Side-chain swaps in a minibinder against a GIY-YIG nuclease family protein

The target is a GIY-YIG nuclease family protein from Novosphingobium sp.

Target sequence: MEGLIDCVTDDAQAALGDDFVRVGSGSSREMRQPGSYALLIRLNEPQLVRFGKKQGHLAAGWYAYCGSAKGPGGVGARIARHLSATKKPHWHVDRLTLAASKIEALAAADACECEIAACLNASGSFEHILPGFGSSDCRSCSSHLLAWRG

Starting binder sequence: MAKEFIYREGNREFDLYMRKSKGKYRLVFVDLSNGNAALYLFIPSDDEDEVLEIAKKAFRLYVLYERLNQ

In silico complex, binder last:
């Protein structure tokens, strides 16, 4: 059994399969294609999040945010931005990543963020939370933010 | 490559996300009424038509099972 941090990543990797790869700060340029990713976010303290006209409270714990990257630099560039501590908030998830004590990323080219959220939920280790968070373009998933329950 | 399909049974609607990887297909059905995953399958095949036929049968059994357990 790996350490506690590795447990959440192992659960996510198992749910997503072998096509998804770990992406760290040093490997961001390798994934310049469009694709999607899961950010595994550790919050050591509770956080209040706002999105649209809604808000919600997140307890301390591990979370997965599912996103897509279709712009210049592809998935790698997007993940590098999420890992940066020196960014101006643009997306709702930015406040979470700036508050995070640790972030891990799993990504695949030509993947859909809705697929990622569905697979994490289907694994039984992740539960959708904050309905509507990050899912404005998704017709199926209740949210693209999930809490790790494993 | 992930592909998205829509499955309907009566008034219920599901999305299917299907991805091929290394001689297998991974399929997940999401129930649009609640936004949660309902059925998750790995099917070892290189024949997409075969996989979709299996998926359709599995989906119909899942819906029947839910009805019988209500």
């Amino acid at each position: 059994m790996e350490g506690l941090i590795d447990c959440v990543t192992d659960d996510a990797q198992a749910a997503l399969g072998d096509d998804f790869v770990r992406v760290g700060s040093g490997s961001s340029r390798e994934m310049r294609q469009p694709g999607s990713y899961a950010l595994l976010i550790r919050l050591n303290e509770p956080q209040l999040v706002r999105f649209g006209k809604k808000q919600g409270h997140l307890a301390a714990g591990w979370y997965a945010y599912c996103g897509s990257a279709k712009g210049p630099g592809g998935v790698g560039a997007r993940i590098a931005r999420h890992l940066s501590a020196t960014k101006k908030p643009h997306w709702h998830v930015d406040r979470l990543t700036l508050a995070a004590s640790k972030i891990e990323a799993l990504a695949a080219a030509d993947a859909c963020e809705c697929e990622i959220a569905a697979c994490l939920n289907a694994s039984g280790s992740f539960e959708h939370i904050l309905p509507g968070f990050g899912s404005s373009d998704c017709r199926s998933c209740s949210s693209h933010l999930l809490a790790w329950r494993g | 490559m992930a592909k998205e399909f829509i499955y309907r049974e009566g008034n219920r609607e599901f999305d299917l996300y299907m991805r091929k990887s290394k001689g297998k297909y991974r399929l997940v059905f999401v129930d649009l009424s609640n936004g949660n995953a309902a059925l998750y399958l790995f099917i070892p095949s290189d024949d997409e038509d075969e996989v979709l036929e299996i998926a359709k049968k599995a989906f119909r059994l899942y819906v029947l099972y839910e009805r019988l357990n209500q």

All structures and effects on binding are computed rather than measured, each outcome reflecting how a predicted interface is rated.

(1) V28Y appears to impair predicted binding severely. In the starting design, Val28 on the binder's third strand rests against Ala118 and Cys119 of a target helix. With tyrosine there, the binder cannot be placed reliably, which suggests that the site has no room for a large ring. The starting design is retained.

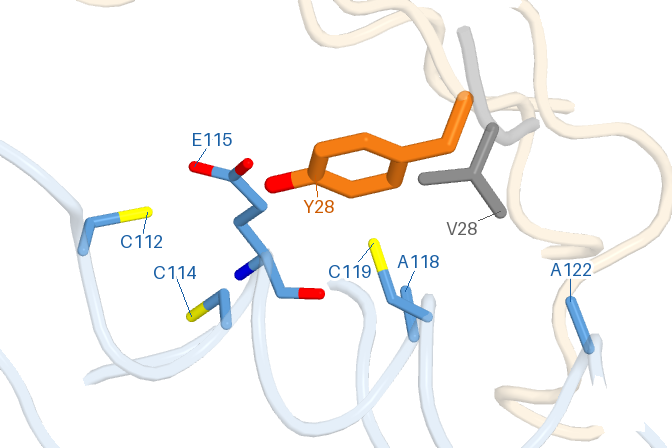
V28Y, with the old side chain in gray, the new one in orange and target residues, including Ala118 and Cys119, in blue. In every panel, a dashed line is a polar contact in that particular model; the text counts only contacts that most of the models share.

(2) For Y17F, the affinity prediction is an improvement over the starting design. Tyr17, on the binder's second strand, lies against target Cys114 and Glu115 and hydrogen-bonds to Ser140. Phenylalanine gives up that bond but adds target Cys112 and Ala118 to the packing, so nonpolar contact seems worth more here than the hydroxyl. The swap is carried forward.

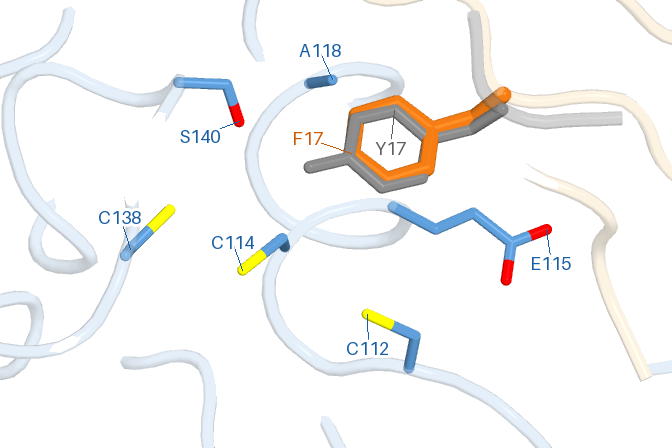
Y17F beside target Cys112, Cys114, Glu115, Ala118 and Ser140.

(3) The L32A+G35M+Y40P candidate's modelled affinity is far lower than that of the best design so far. Binder Ala32 loses leucine's contact with target Ser140, and Met35 trades glycine's backbone hydrogen bonds to target His128 and Ser142 for packing. Binder Pro40, a poor strand former, lacks tyrosine's bond to the target Ala15 backbone. Any of these could contribute, and none is kept.

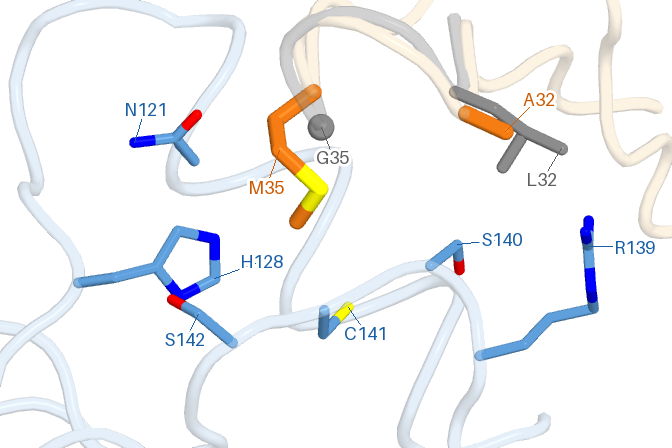
G35M and L32A near target His128, Ser140 and Ser142, with the old binder laid onto the new pose.

(4) The binder is changed by A37G, and weaker binding is predicted. Ala37, on its fourth strand, nestles against target Asn121 and Ala122. Glycine preserves the backbone hydrogen bond to Asn121 but removes the packing methyl group and may loosen the strand. Alanine stays.

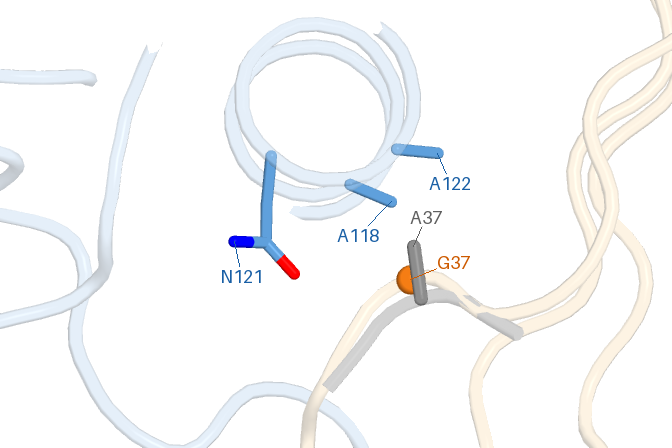
A37G with target Ala118, Asn121 and Ala122.

(5) Predicted affinity with I6Y is essentially unaltered. Ile6, on the binder's first strand, leans on target Arg139, which tyrosine only grazes. The salt bridge from binder Glu4 to Arg139 disappears, while contact with target Ser140 passes from binder Asp15 to Phe17. These shifts may offset one another, and the swap is not adopted.

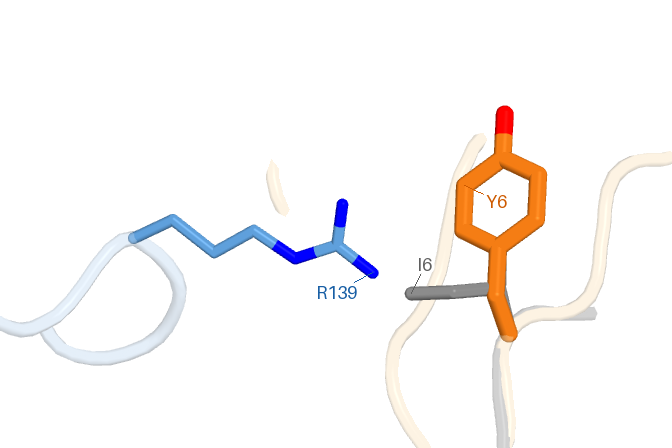
I6Y beside target Arg139.

(6) A37S appears to weaken binding in the prediction. Serine keeps the binder's contacts with target Asn121 and Ala122 and adds a hydrogen bond to the Ala118 backbone, so the contacts alone do not explain the decline. Partly burying a hydroxyl may cost more than the bond returns. The candidate is dropped.

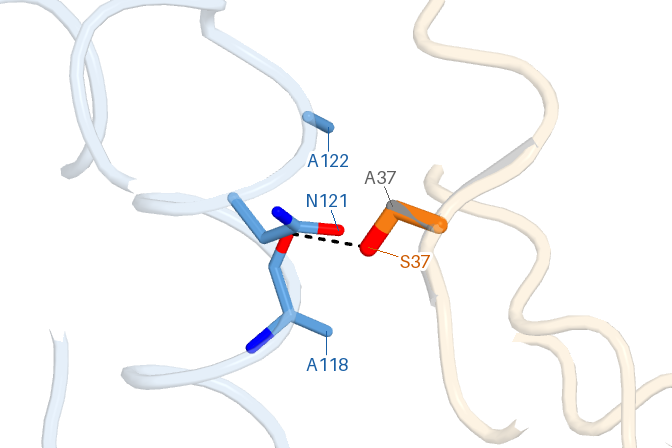
A37S with target Ala118, Asn121 and Ala122.

(7) For E4D, computed affinity declines from the best design so far. Either acid on the binder's first strand forms a salt bridge with target Arg139, but the hydrogen bond from binder Ser21 to target Asp19 is lost. The shorter side chain may shift the binder as it reaches for the arginine. Glutamate is retained.

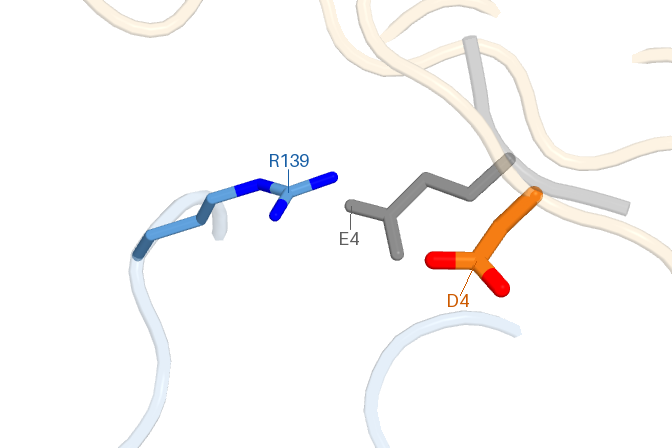
E4D beside target Arg139.

(8) The S21E candidate's expected affinity is lower than that of the best design so far. Ser21, on the binder's second strand, hydrogen-bonds to target Asp19, whereas glutamate sets a negative charge beside that acid. Repulsion is the likely cause, and the swap is discarded.

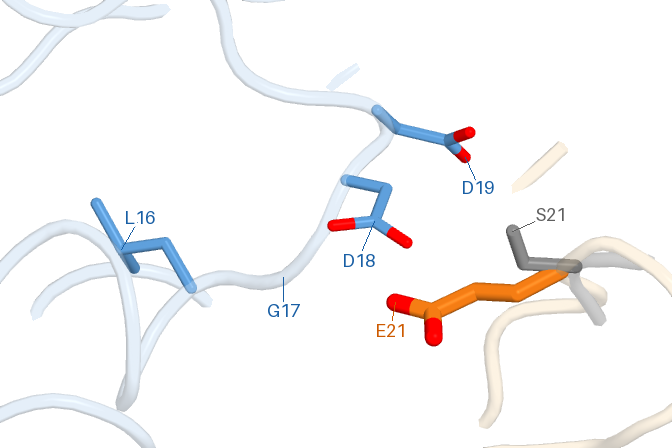
S21E near target Leu16, Gly17, Asp18 and Asp19.

(9) The binder receives L32T, and a large loss of predicted binding follows. Leu32, in a binder loop, rests on target Ser140. The threonine candidate yields no dependable arrangement of the complex, so its contacts are unknown, although a shorter, more polar side chain plausibly covers this spot less well. Leucine stays.

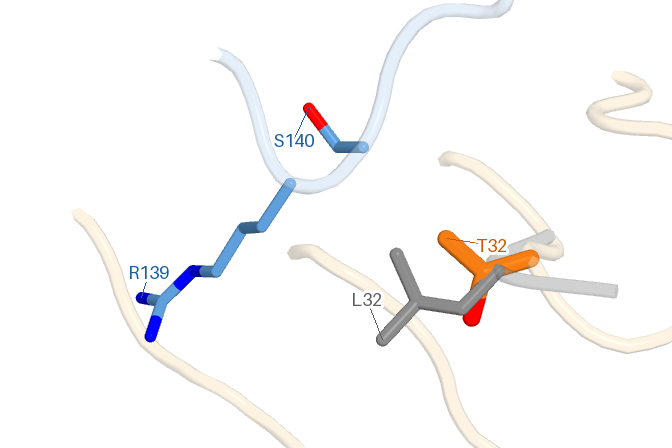
L32T near target Arg139 and Ser140, with the variant laid onto the earlier design's pose.

(10) Modelled affinity with R19F is badly compromised. Arg19, on the binder's second strand, forms salt bridges with target Asp19 and Glu115. Phenylalanine can pair with neither acid, which probably explains why the binder no longer finds a well-defined position. The swap is rejected.

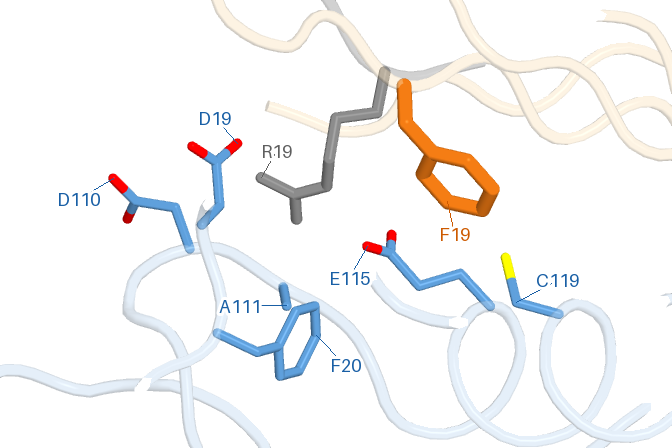
R19F among target Asp19, Phe20, Asp110 and Glu115.

(11) A2V appears to improve predicted binding. Ala2, on the binder's first strand, contacts target Glu115, and valine extends that contact to Cys112. Binder Tyr40 also gains target Cys119, while binder Met1 eases away from target Asp110. Valine's extra bulk and preference for strands may both help. The best design so far now carries A2V+Y17F.

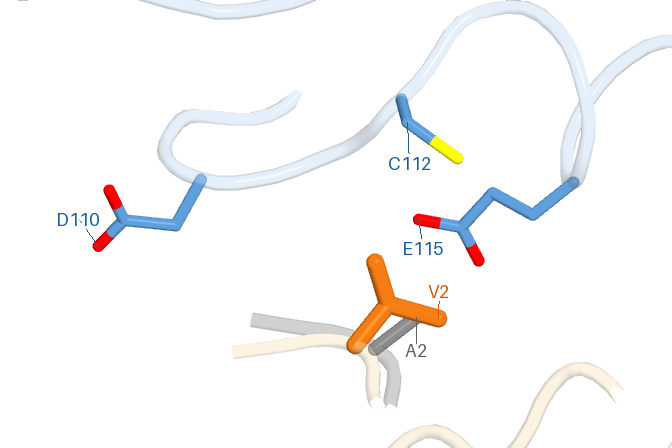
A2V with target Asp110, Cys112 and Glu115.

(12) For A37G, now alongside binder Val2, the affinity prediction is a steep decline. Glycine loses both the packing and the backbone bond to target Asn121 and merely brushes Ala122. Salt bridges from binder Glu4 and Asp15 to target Arg139 also vanish, suggesting that alanine helps seat the whole sheet in this design. Alanine is again retained.

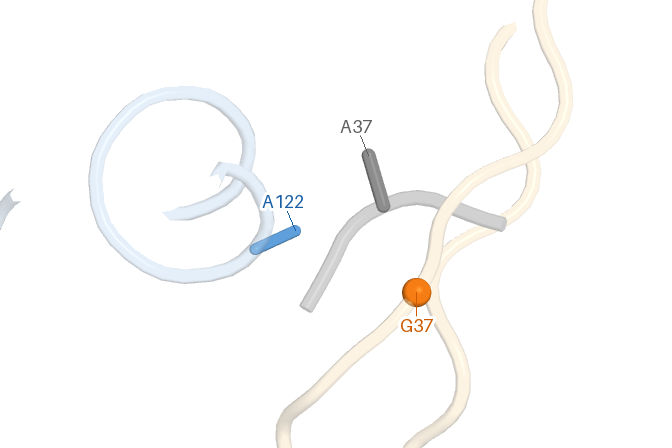
A37G near target Ala122, with the old binder laid onto the new pose.

(13) The M1R+G35K+A37G candidate's computed affinity is far below that of the best design so far. Binder Arg1, like methionine, hardly reaches target Asp110. Binder Lys35 bonds to the target Arg139 backbone and touches Ser140 and Cys141, but the bonds to His128 and Ser142 are gone, and binder Gly37 has no lasting contact. The fourth strand seems to lose its backbone anchoring, and the set is dropped.

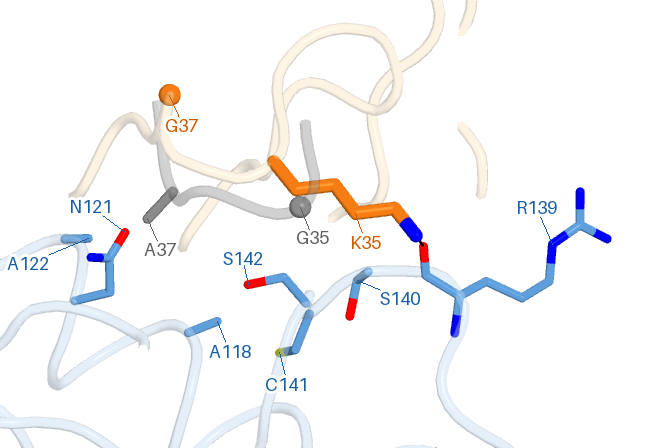
G35K and A37G with target Asn121, Ala122, Arg139, Ser140 and Cys141.

(14) The binder is changed by M1R+A37G+Y40L, and stronger binding is predicted. On its fourth strand, Leu40 gives up tyrosine's hydrogen bond but lies against target Ala15 and Ser123 as well as Cys119 and Ala122. Binder Phe42 gains target Leu16, although binder Val2 and Phe17 leave target Cys112. Binder Gly37 keeps its bond to target Asn121, and the new arginine remains peripheral. Broader nonpolar packing around the leucine is a plausible cause, but no candidate isolates it. All three swaps are carried forward.

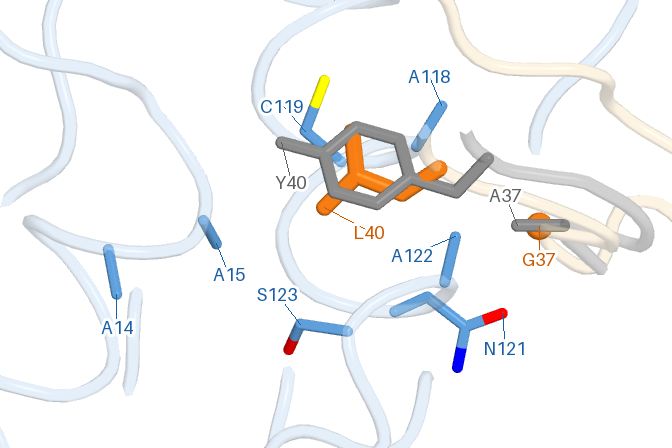
Y40L and A37G with target Ala15, Cys119, Asn121, Ala122 and Ser123.

(15) Expected affinity with G35K is compromised. Lysine again reaches target Arg139, Ser140 and Cys141 at the expense of the backbone bonds to His128 and Ser142, and binder Gly37 loses its bond to target Asn121. Tested alone, the swap suggests that a long side chain here obstructs the close approach glycine allows. It is not kept.

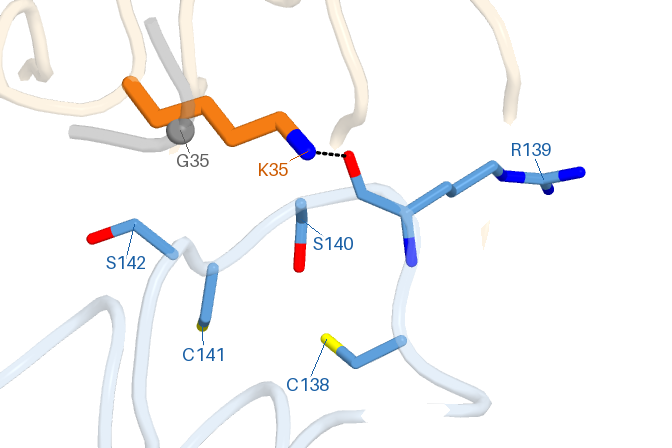
G35K beside target Arg139, Ser140, Cys141 and Ser142.

(16) I6V+V30I+N36Y appears to impair modelled binding greatly. Binder Val6 remains at the fringe of target Arg139, and binder Ile30 adds target Ala118 to its Ser140 contact. Binder Tyr36 presses against target Ser140, Cys141 and Ser142, whereas asparagine makes only glancing contacts. Neighbouring Gly35 loses its bonds to target His128 and Ser142, which may outweigh the added packing, though no single swap can be blamed. The set is rejected.

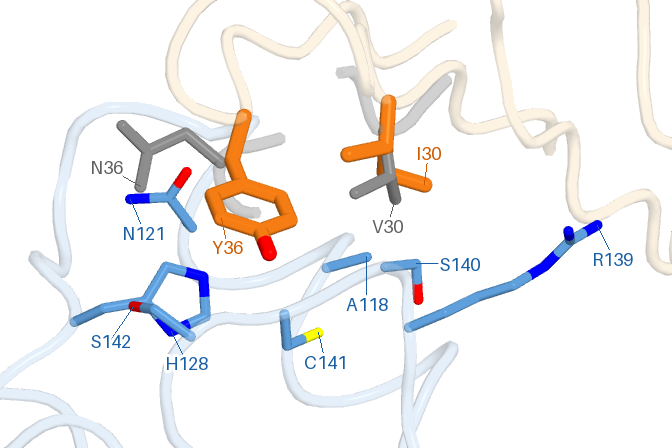
N36Y and V30I with target Ala118, His128, Ser140, Cys141 and Ser142.

The best design overall is candidate 14, which carries M1R+A2V+Y17F+A37G+Y40L and is predicted to bind far better than the starting design, with a confidently modelled interface.

Final binder sequence: RVKEFIYREGNREFDLFMRKSKGKYRLVFVDLSNGNGALLLFIPSDDEDEVLEIAKKAFRLYVLYERLNQ

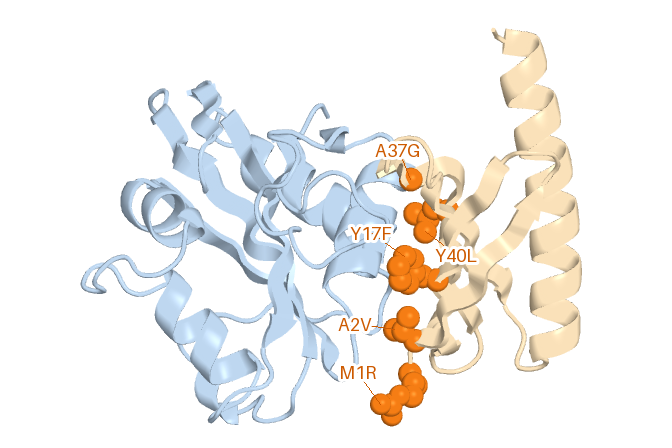
The whole final complex, with the target in pale blue, the binder in pale orange and side chains that differ from the start as orange spheres.

The predictions favor a binder that lays a nonpolar sheet face against the target helix running from Cys114 to Ser123. On the binder, this means phenylalanine over tyrosine at position 17, valine over alanine at 2, and a compact valine rather than a bulky ring at 28. Leucine at 40 fits the pattern, although its support comes only from a combined change. Beside this patch, the target's acids favor positive partners: binder Arg19 pairs with target Asp19 and Glu115, binder Arg26 with target Glu115, and binder Lys24 with target Asp18. Binder position 21 fares better with serine than with a negative charge.

Near the target loop from Arg139 to Ser142, the predictions favor binder Glu4 over aspartate, Leu32 over threonine, and Gly35, whose backbone bonds to target His128 and Ser142. Every candidate that trades those bonds for side-chain contacts fares worse. Binder position 37 prefers alanine to serine or glycine when changed alone, and glycine appears in an improved design only with M1R+Y40L. Added packing is thus best sought where it leaves the backbone hydrogen bonds and charge pairs intact.